Substitutions in an antibody Fv against antitoxin HigA-2

The target is the bacterial antitoxin HigA-2: MPITTEEVVAIRQQLNLSRSVFAMYLRTNTRTLENWEQGRATPNAQATTLIRLVERFPQTIEQLAALG

The starting Fv, with heavy chain (HC) and light chain (LC) each numbered sequentially, is: VH: EVQLVESGGGLVQPGGSLRLSCAASGLDIDDYNMSWVRQAPGKGLEWVSVFGNEGKKNNADSVKGRFTISRDNSKNTLYLQMNSLRAEDTAVYYCARNLMIGLMDVWGQGTTVTVSS VL: DIQMTQSPSSLSASVGDRVTITCRASQSIRFYLNWYQQKPGKAPKLLIYAADFLESGVPSRFSGSGSGTDFTLTISSLQPEDFAIYYCQEVNYLKWKFTFGPGTKVDIK

A model of the two together, with the target as the first chain:
């Protein structure tokens, strides 16, 4: 399921997360997330799947944090 | 314990103004998206305004241009400035924390605004 | 703009009954649907979020289902404390607009 720039921004914002915190949970860096949000790059399939998982099941954020 | 306490309601004439306050305790207001929701006497719930923790905001069409949501992080308080008030703005106004946008998991007990001549 | 309807507008039921309340959106809202309970003189209380997740502290007799345009709140065995008005609410997370349904009043016979 493809994800738009607007959706990446909105999914992060609806969770009350800063770019740096969201990037950390997604196991990427803030620069990469910023590029996705500004349309300079597109998340790959794995990143898109993870973002969609967090969107549908918000508890996934806490589970990702717990994986260490 | 997490609490939201609204204040500033009262009786006002049409065309008048009021500022509602929502004082938060047990949470840091700048960590969350926040909303105002109102309920006219005997009627259902109506979302009014939302303020994002990063500063994005939006109003319902019915109050656009008349109401302004804002917050003061140093006072841990959300505000709703209501201008050009109309009889249909008469309601109990609730402040609500959004655990996720639109997901209102903590509510205050409301403050009553009555707009009549 | 999304219009929300609820059915029925009111109902009466006995303690122990299974109660079903429906909510319909004028266009697909995927799973962005929440349910709230409001008792007289009180602020609303969140019951269900994202169509089918039970909020912490809400009794397991409450459940939500549905996706797209049609959603259901079910109370599997109605209790005396469940008489209230129930509101669904859609969330447009892209535009930051929210619409409540008109409510369903549940009275206990």
């Amino acid at each position: 399921m493809p994800i738009t720039t607007e959706e990446v921004v909105a999914i992060r914002q609806q969770l009350n997360l800063s770019r740096s915190v969201f990037a950390m949970y997604l196991r990427t860096n803030t620069r990469t997330l910023e590029n996705w949000e500004q349309g300079r790059a597109t998340p790959n399939a794995q990143a898109t799947t993870l973002i969609r998982l967090v969107e549908r099941f918000p508890q996934t954020i806490e589970q990702l944090a717990a994986l260490g | 314990e997490v609490q939201l306490v609204e204040s500033g309601g009262g009786l006002v004439q049409p065309g008048g103004s009021l500022r509602l306050s929502c004082a938060a305790s047990g949470l840091d207001i700048d960590d969350y998206n926040m909303s105002w929701v109102r309920q006219a006497p005997g009627k259902g719930l109506e979302w009014v305004s939302v303020f994002g923790n990063e500063g994005k905001k939006n109003n319902a069409d019915s109050v656009k241009g008349r109401f302004t949501i804002s917050r003061d992080n140093s006072k841990n308080t959300l505000y709703l400035q209501m201008n050009s008030l109309r009889a249909e703005d008469t309601a109990v106004y609730y402040c609500a924390r959004n655990l996720m946008i639109g997901l209102m998991d903590v509510w205050g007990q409301g403050t009553t605004v009555t707009v009549s001549s | 703009d999304i219009q929300m309807t609820q059915s029925p507008s009111s109902l009466s039921a006995s303690v122990g009954d299974r109660v079903t309340i429906t909510c319909r959106a004028s266009q697909s809202i995927r799973f962005y649907l929440n349910w709230y309970q409001q008792k007289p003189g009180k602020a609303p209380k969140l019951l269900i979020y994202a169509a089918d997740f039970l909020e912490s502290g809400v009794p397991s007799r409450f459940s939500g289902s549905g996706s797209g345009t049609d959603f259901t709140l079910t109370i599997s065995s109605l209790q005396p404390e469940d008489f209230a008005i129930y509101y669904c609410q859609e969330v447009n997370y892209l535009k930051w607009k929210f619409t409540f349904g008109p409510g369903t009043k549940v009275d206990i016979k």

All structures and binding effects described here are computed predictions, not measurements.

The first mutant changes N to Q at HC position 53 and F to I at LC position 31. HC N53 hydrogen-bonds to the backbone of N16 in a target loop, and LC F31 lies against E55 and R56 on a target helix. In simulations, the mutant is predicted to bind far less favorably than the starting template. It has no reliable pose, so contacts cannot explain the loss.

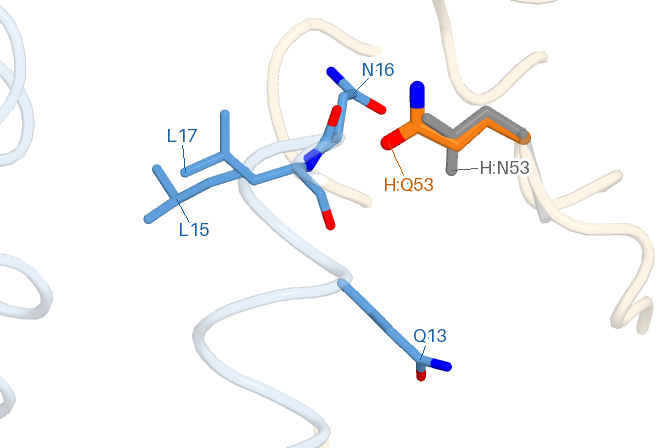
N to Q at HC position 53, overlaid on the template's pose, with the old side chain gray, the new one orange and target Q13, L15, N16 and L17 blue. The close-ups each come from a single predicted structure, whose polar contacts are dashed; the discussion ignores those that don't recur across predictions.

The next mutant changes L to V at HC position 99, whose backbone bonds to target N16, and F to Y at LC position 31. Once both are in the sequence, predicted affinity is much lower. Although the substitutions are conservative, the model cannot place the antibody with confidence.

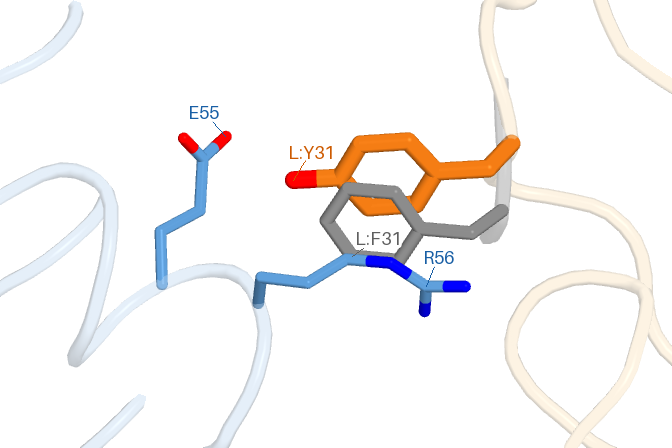
F to Y at LC position 31, beside target E55 and R56.

F to D at LC position 31 is then paired with Y to S at LC position 93. LC Y93 covers target A10, I11 and Q14 and hydrogen-bonds to E55. For this mutant, predicted affinity declines sharply, with no dependable pose. Removing both rings, or putting an acid beside target E55, could be responsible.

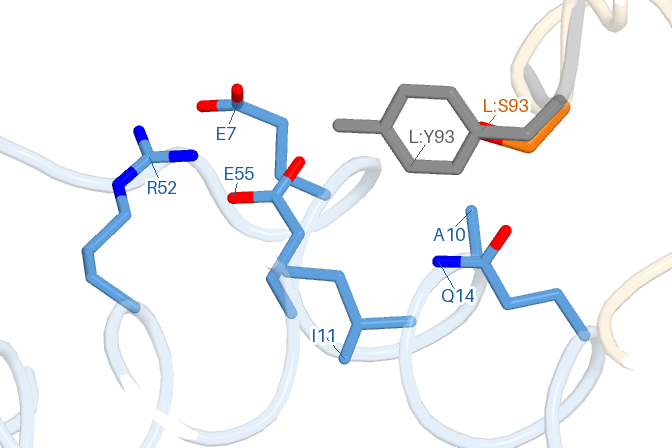
Y to S at LC position 93, overlaid on the template's pose, with target E7, A10, I11, Q14, R52 and E55.

Next come I to Q at HC position 101 and F to N at LC position 31. HC I101, in CDR-H3, rests on target Q14, and their backbones hydrogen-bond. Edited this way, the antibody is expected to bind far less strongly. The pose is uncertain, but both substitutions make a nonpolar contact residue polar, which may be costly.

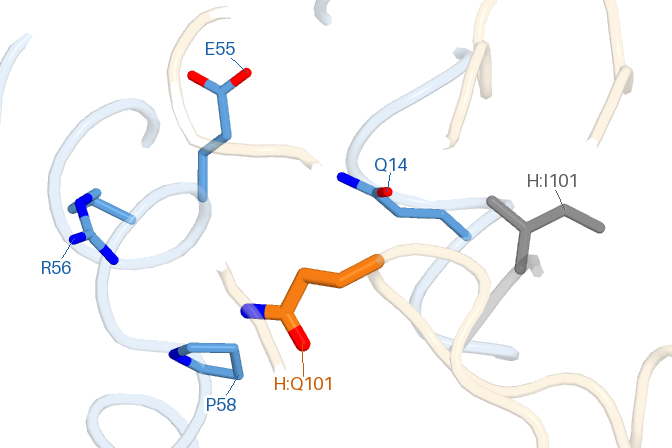
I to Q at HC position 101, overlaid on the template's pose, with target Q14, E55, R56 and P58.

Another mutant changes N to I at HC position 53, by target N16, and R to E at LC position 30. LC R30 forms a salt bridge with target E55 but also sits near the like-charged R52. With these substitutions, the modelled complex seems much more loosely bound. No convincing pose emerges, though repulsion from target E55 is a plausible contributor.

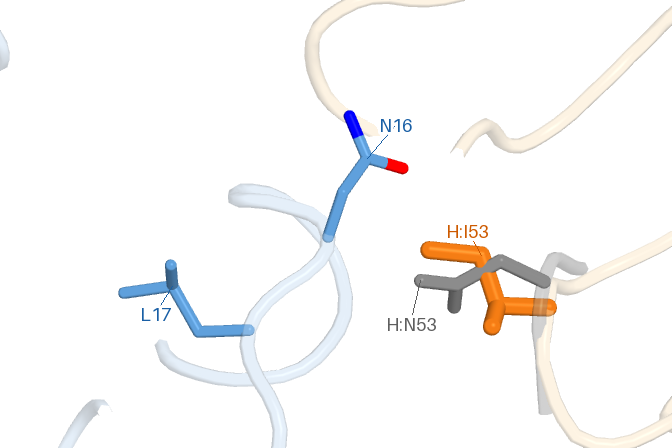
N to I at HC position 53, overlaid on the template's pose, with target N16 and L17.

I to T at HC position 101 alters only the residue resting on target Q14. In simulations, this mutant is predicted to bind less favorably than the template. HC T101 merely grazes target Q14, E55 and P58, and the bonds from HC L99 to N16 and LC Y32 to Q14 disappear. Threonine is probably too small and polar to fill the site.

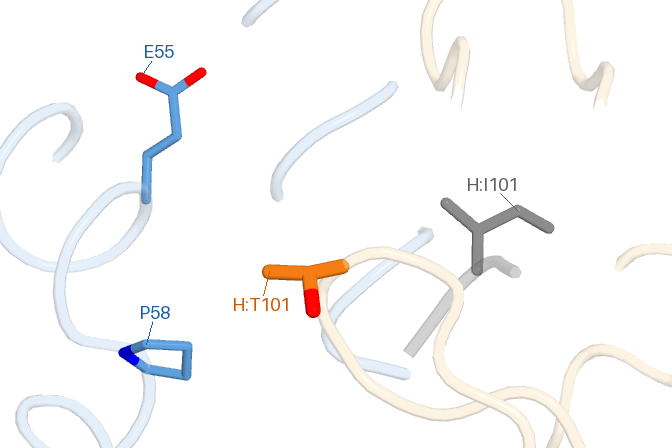
I to T at HC position 101, with the template overlaid on the new pose, near target E55 and P58.

The next mutant changes D to S at HC position 30 and F to Y at LC position 98, neither of which steadily touches the target. Once both are in place, predicted affinity is higher, and this becomes the template. HC S30 stays out of contact, while LC Y98 hydrogen-bonds to target Q14. HC N33 gains a bond to the Q14 backbone, and HC I101 loses its own but adds packing on target L15 and E55. The new hydroxyl is the likelier cause, though it is not tested alone.

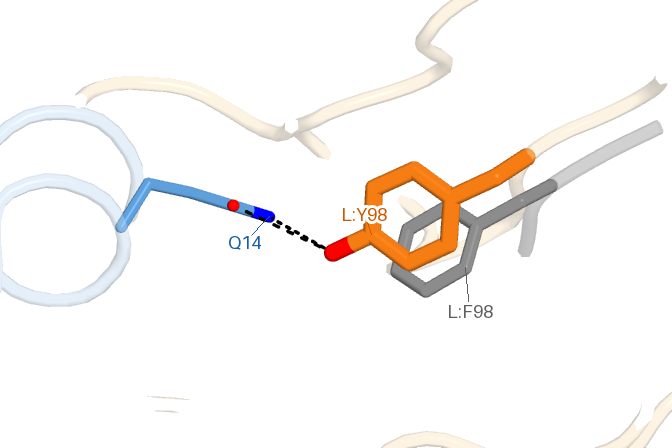
F to Y at LC position 98, beside target Q14.

L to N at LC position 94 replaces a side chain lying against target E6 and E7. For this mutant, predicted affinity falls steeply, and no trustworthy pose remains. Leucine may cover the aliphatic stems of these glutamates in a way an amide cannot.

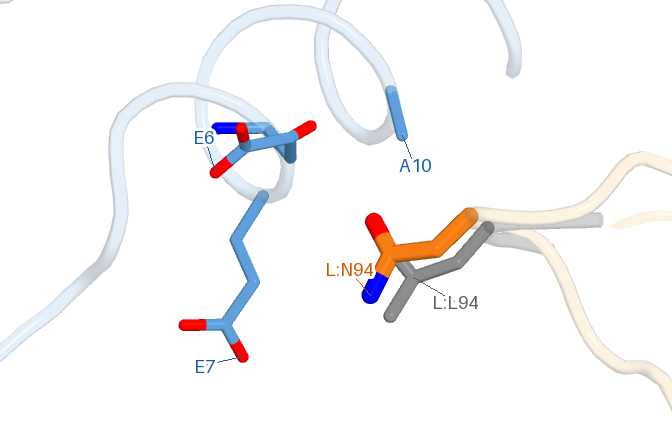
L to N at LC position 94, with target E6, E7 and A10.

F to G at LC position 31 comes with D to S at LC position 52. Both original residues meet target R56, the ring by packing and the acid by a salt bridge. So edited, the antibody is expected to bind less strongly. Neither replacement keeps a steady contact, and a new salt bridge from LC R30 to target E7 apparently does not compensate.

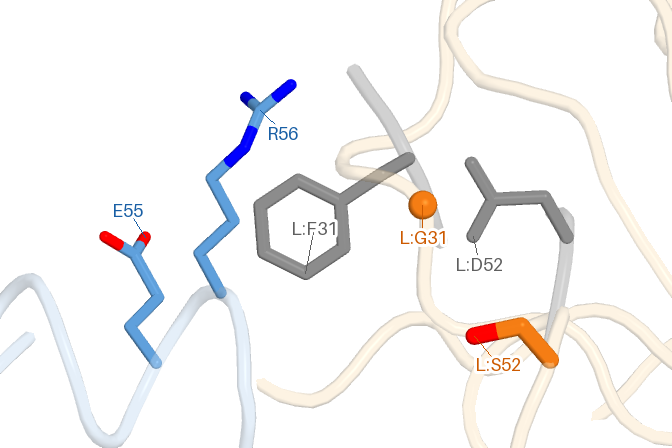
F to G at LC position 31 and D to S at LC position 52, with target E55 and R56.

D to Y at LC position 52 changes only the salt-bridge partner of target R56. With it, the modelled complex seems more loosely bound. The tyrosine does pack against R56, which suggests that charge pairing is worth more here than aromatic contact.

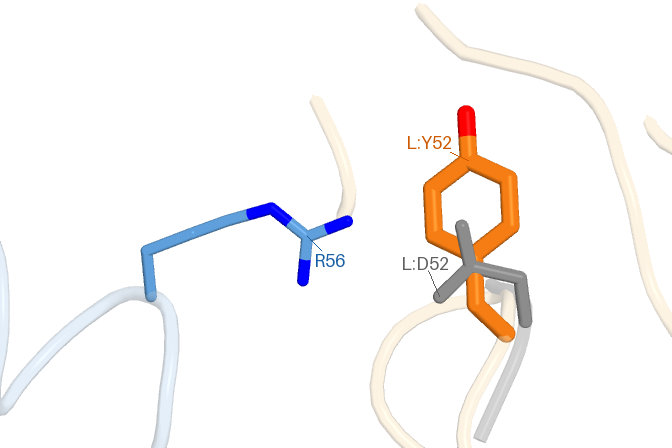
D to Y at LC position 52, beside target R56.

Next are N to Q at HC position 33 and I to V at HC position 101. HC N33 bonds to the backbone of target Q13 and Q14 and rests on N16, while HC I101 packs against Q14, L15 and E55. In simulations, the mutant is predicted to bind far less favorably. HC Q33 keeps only the Q13 bond, and HC V101 hardly reaches the target. Side-chain length may matter at both sites.

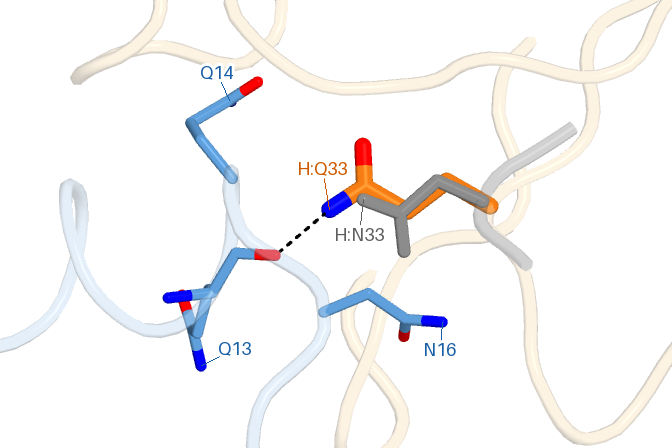
N to Q at HC position 33, with target Q13, Q14 and N16.

Y to I at LC position 93 replaces a ring that now spans target E7, A10, I11 and Q14 and hydrogen-bonds to E7 and E55. Once it is made, predicted affinity is higher, and the mutant becomes the template. LC I93 keeps the packing on target A10 and Q14 and a backbone bond to Q14, while HC N98 gains a backbone bond to N16. Lost contacts make the gain hard to explain, but a compact nonpolar group may fit this helix face better.

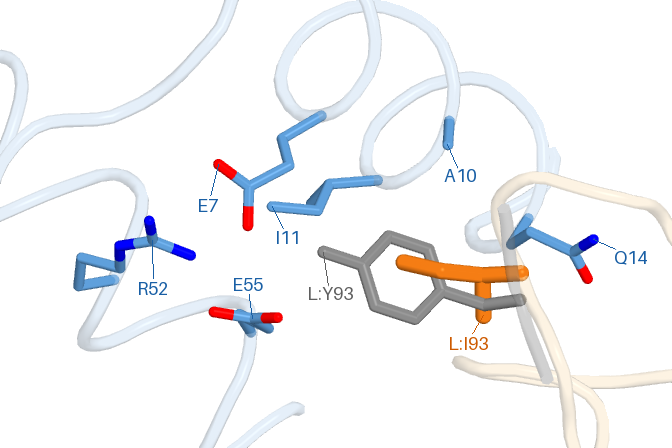
Y to I at LC position 93, with target E7, A10, I11, Q14, R52 and E55.

F to A at LC position 53 is combined with W to I at LC position 96. LC F53 lies against target F57, and LC W96 against Q13 and Q14. For this mutant, predicted affinity drops greatly. Both smaller residues lose steady contact, and HC N33 loses its bonds to target Q13 and N16. The missing bulk may unsettle the wider interface.

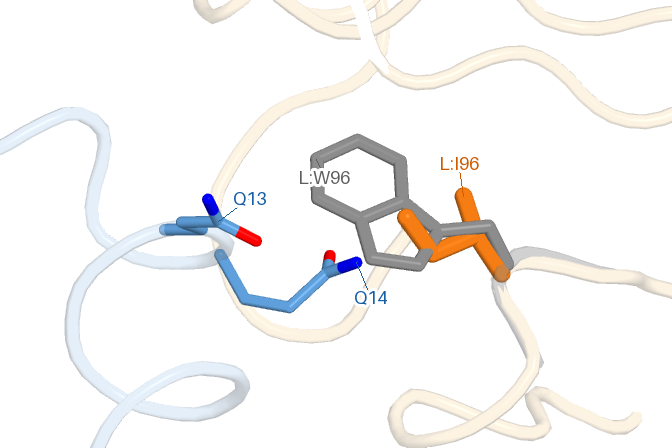
W to I at LC position 96, with target Q13 and Q14.

The following mutant changes Y to W at LC position 32 and I to V at LC position 93. LC Y32 packs on and hydrogen-bonds to target E55, and LC I93 covers A10 and Q14. With these edits, the antibody is expected to bind much less strongly. LC W32 keeps the packing without the bond, and LC V93 no longer packs on Q14. Either loss could matter.

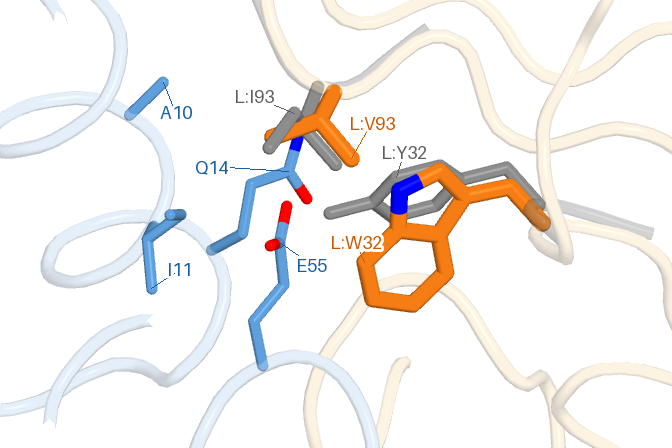
Y to W at LC position 32 and I to V at LC position 93, with target A10, I11, Q14 and E55.

E to D at HC position 54 accompanies I to L at HC position 101. HC E54 forms a salt bridge with target R12 and bonds to Q13, while HC I101 here touches I11 and L15. With both substitutions, the modelled complex seems more loosely bound. HC L101 packs against target Q14, L15 and E55, but HC D54 retains only the Q13 bond. The shorter acid's failure to reach R12 is the likelier cause.

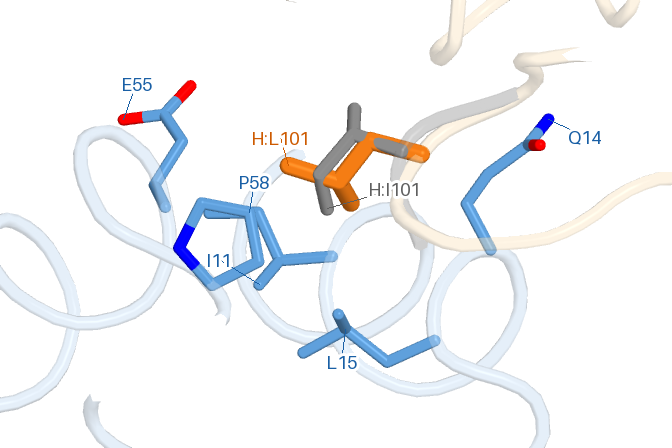
I to L at HC position 101, with target I11, Q14, L15, E55 and P58.

D to Y at LC position 52 returns alongside F to Y at LC position 53, altering the partners of target R56 and F57. In simulations, this mutant is predicted to bind far less favorably. LC Y53 still meets F57, but LC Y52 only brushes R56, and the LC A50 backbone loses its bond to that arginine. A weakened hold on R56 probably contributes.

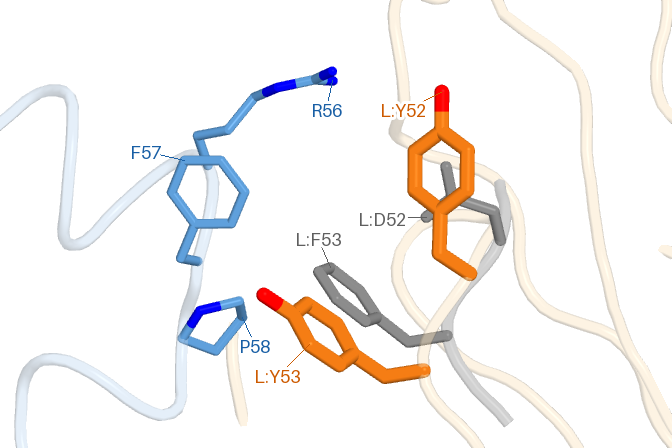
D to Y at LC position 52 and F to Y at LC position 53, with target R56, F57 and P58.

M to Y at HC position 100 is paired with F to I at LC position 53. The old residues rest on target P58 and F57, respectively. Once both are changed, predicted affinity is higher, giving a new template. HC Y100 extends over target P58, Q59 and E62 and hydrogen-bonds to E62, LC I53 keeps the F57 contact, and the bonds around N16 rearrange. The tyrosine's reach plausibly explains the gain, though the substitutions are not separated.

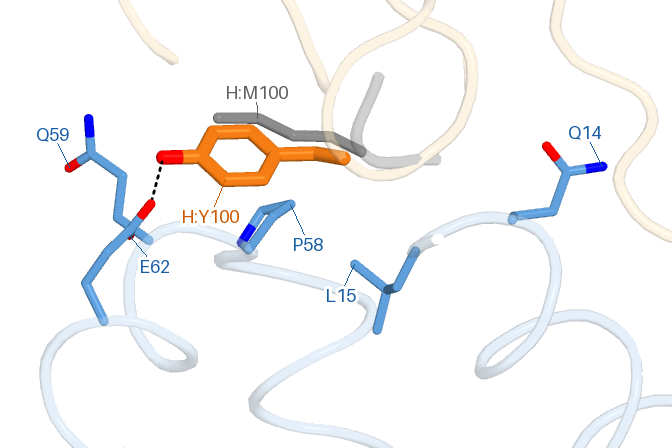
M to Y at HC position 100, with target Q14, L15, P58, Q59 and E62.

Then come N to R at HC position 33 and Y to F at LC position 32. HC N33 bonds to the backbone of target Q13 and Q14, and LC Y32 to E55. For this mutant, predicted affinity declines sharply. HC R33 bonds to target Q14 and N16 but not Q13, and HC D31 and N53 lose their bonds to N16. LC F32 packs on E55 without a hydroxyl to bond with. Crowding by arginine and the missing hydroxyl may both contribute.

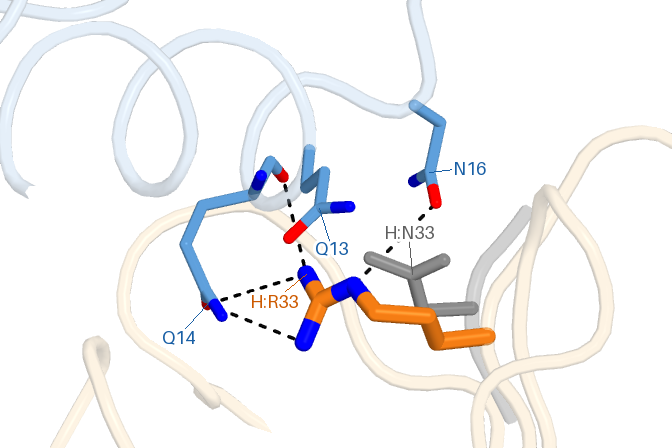
N to R at HC position 33, with target Q13, Q14 and N16.

The best design carries D to S at HC position 30, M to Y at HC position 100, F to I at LC position 53, Y to I at LC position 93 and F to Y at LC position 98. It has a confidently modelled interface and is predicted to bind far better than the start.

Its sequence is: VH: EVQLVESGGGLVQPGGSLRLSCAASGLDISDYNMSWVRQAPGKGLEWVSVFGNEGKKNNADSVKGRFTISRDNSKNTLYLQMNSLRAEDTAVYYCARNLYIGLMDVWGQGTTVTVSS VL: DIQMTQSPSSLSASVGDRVTITCRASQSIRFYLNWYQQKPGKAPKLLIYAADILESGVPSRFSGSGSGTDFTLTISSLQPEDFAIYYCQEVNILKWKYTFGPGTKVDIK

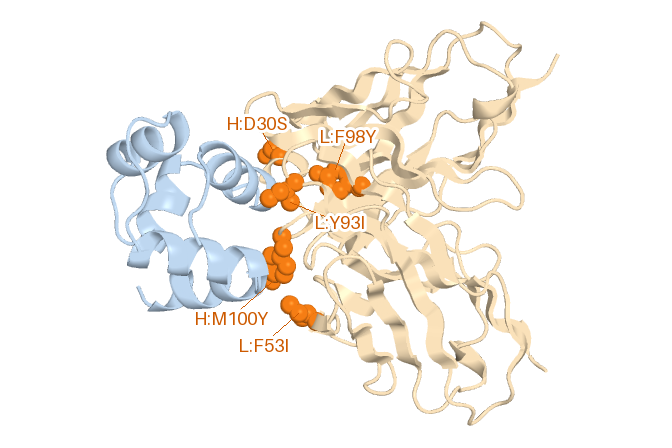
The final complex, with the target pale blue, the antibody pale orange and the side chains that differ from the start as orange spheres.

The predictions favor a binder that surrounds target Q14 with nonpolar bulk, from HC I101, LC I93 and LC W96, and offers it a hydroxyl from LC Y98. Short amides at HC positions 33 and 53 suit the target's Q13 to N16 stretch, and leucine at LC position 94 suits E6 and E7. On the other side, the predictions favor tyrosine at HC position 100 over target P58 to E62, tyrosine at LC position 32 against E55, and nonpolar residues at LC positions 31 and 53 along E55 to F57. Charges are best kept paired: HC E54 with target R12, LC R30 with E55, and LC D52 with R56.

The clearest things to avoid, each predicted to weaken binding alone, are threonine at HC position 101, asparagine at LC position 94 and tyrosine at LC position 52. Replacing HC N33, HC N53, LC F31 or LC Y32 also looks unfavorable, but that evidence comes only from paired substitutions.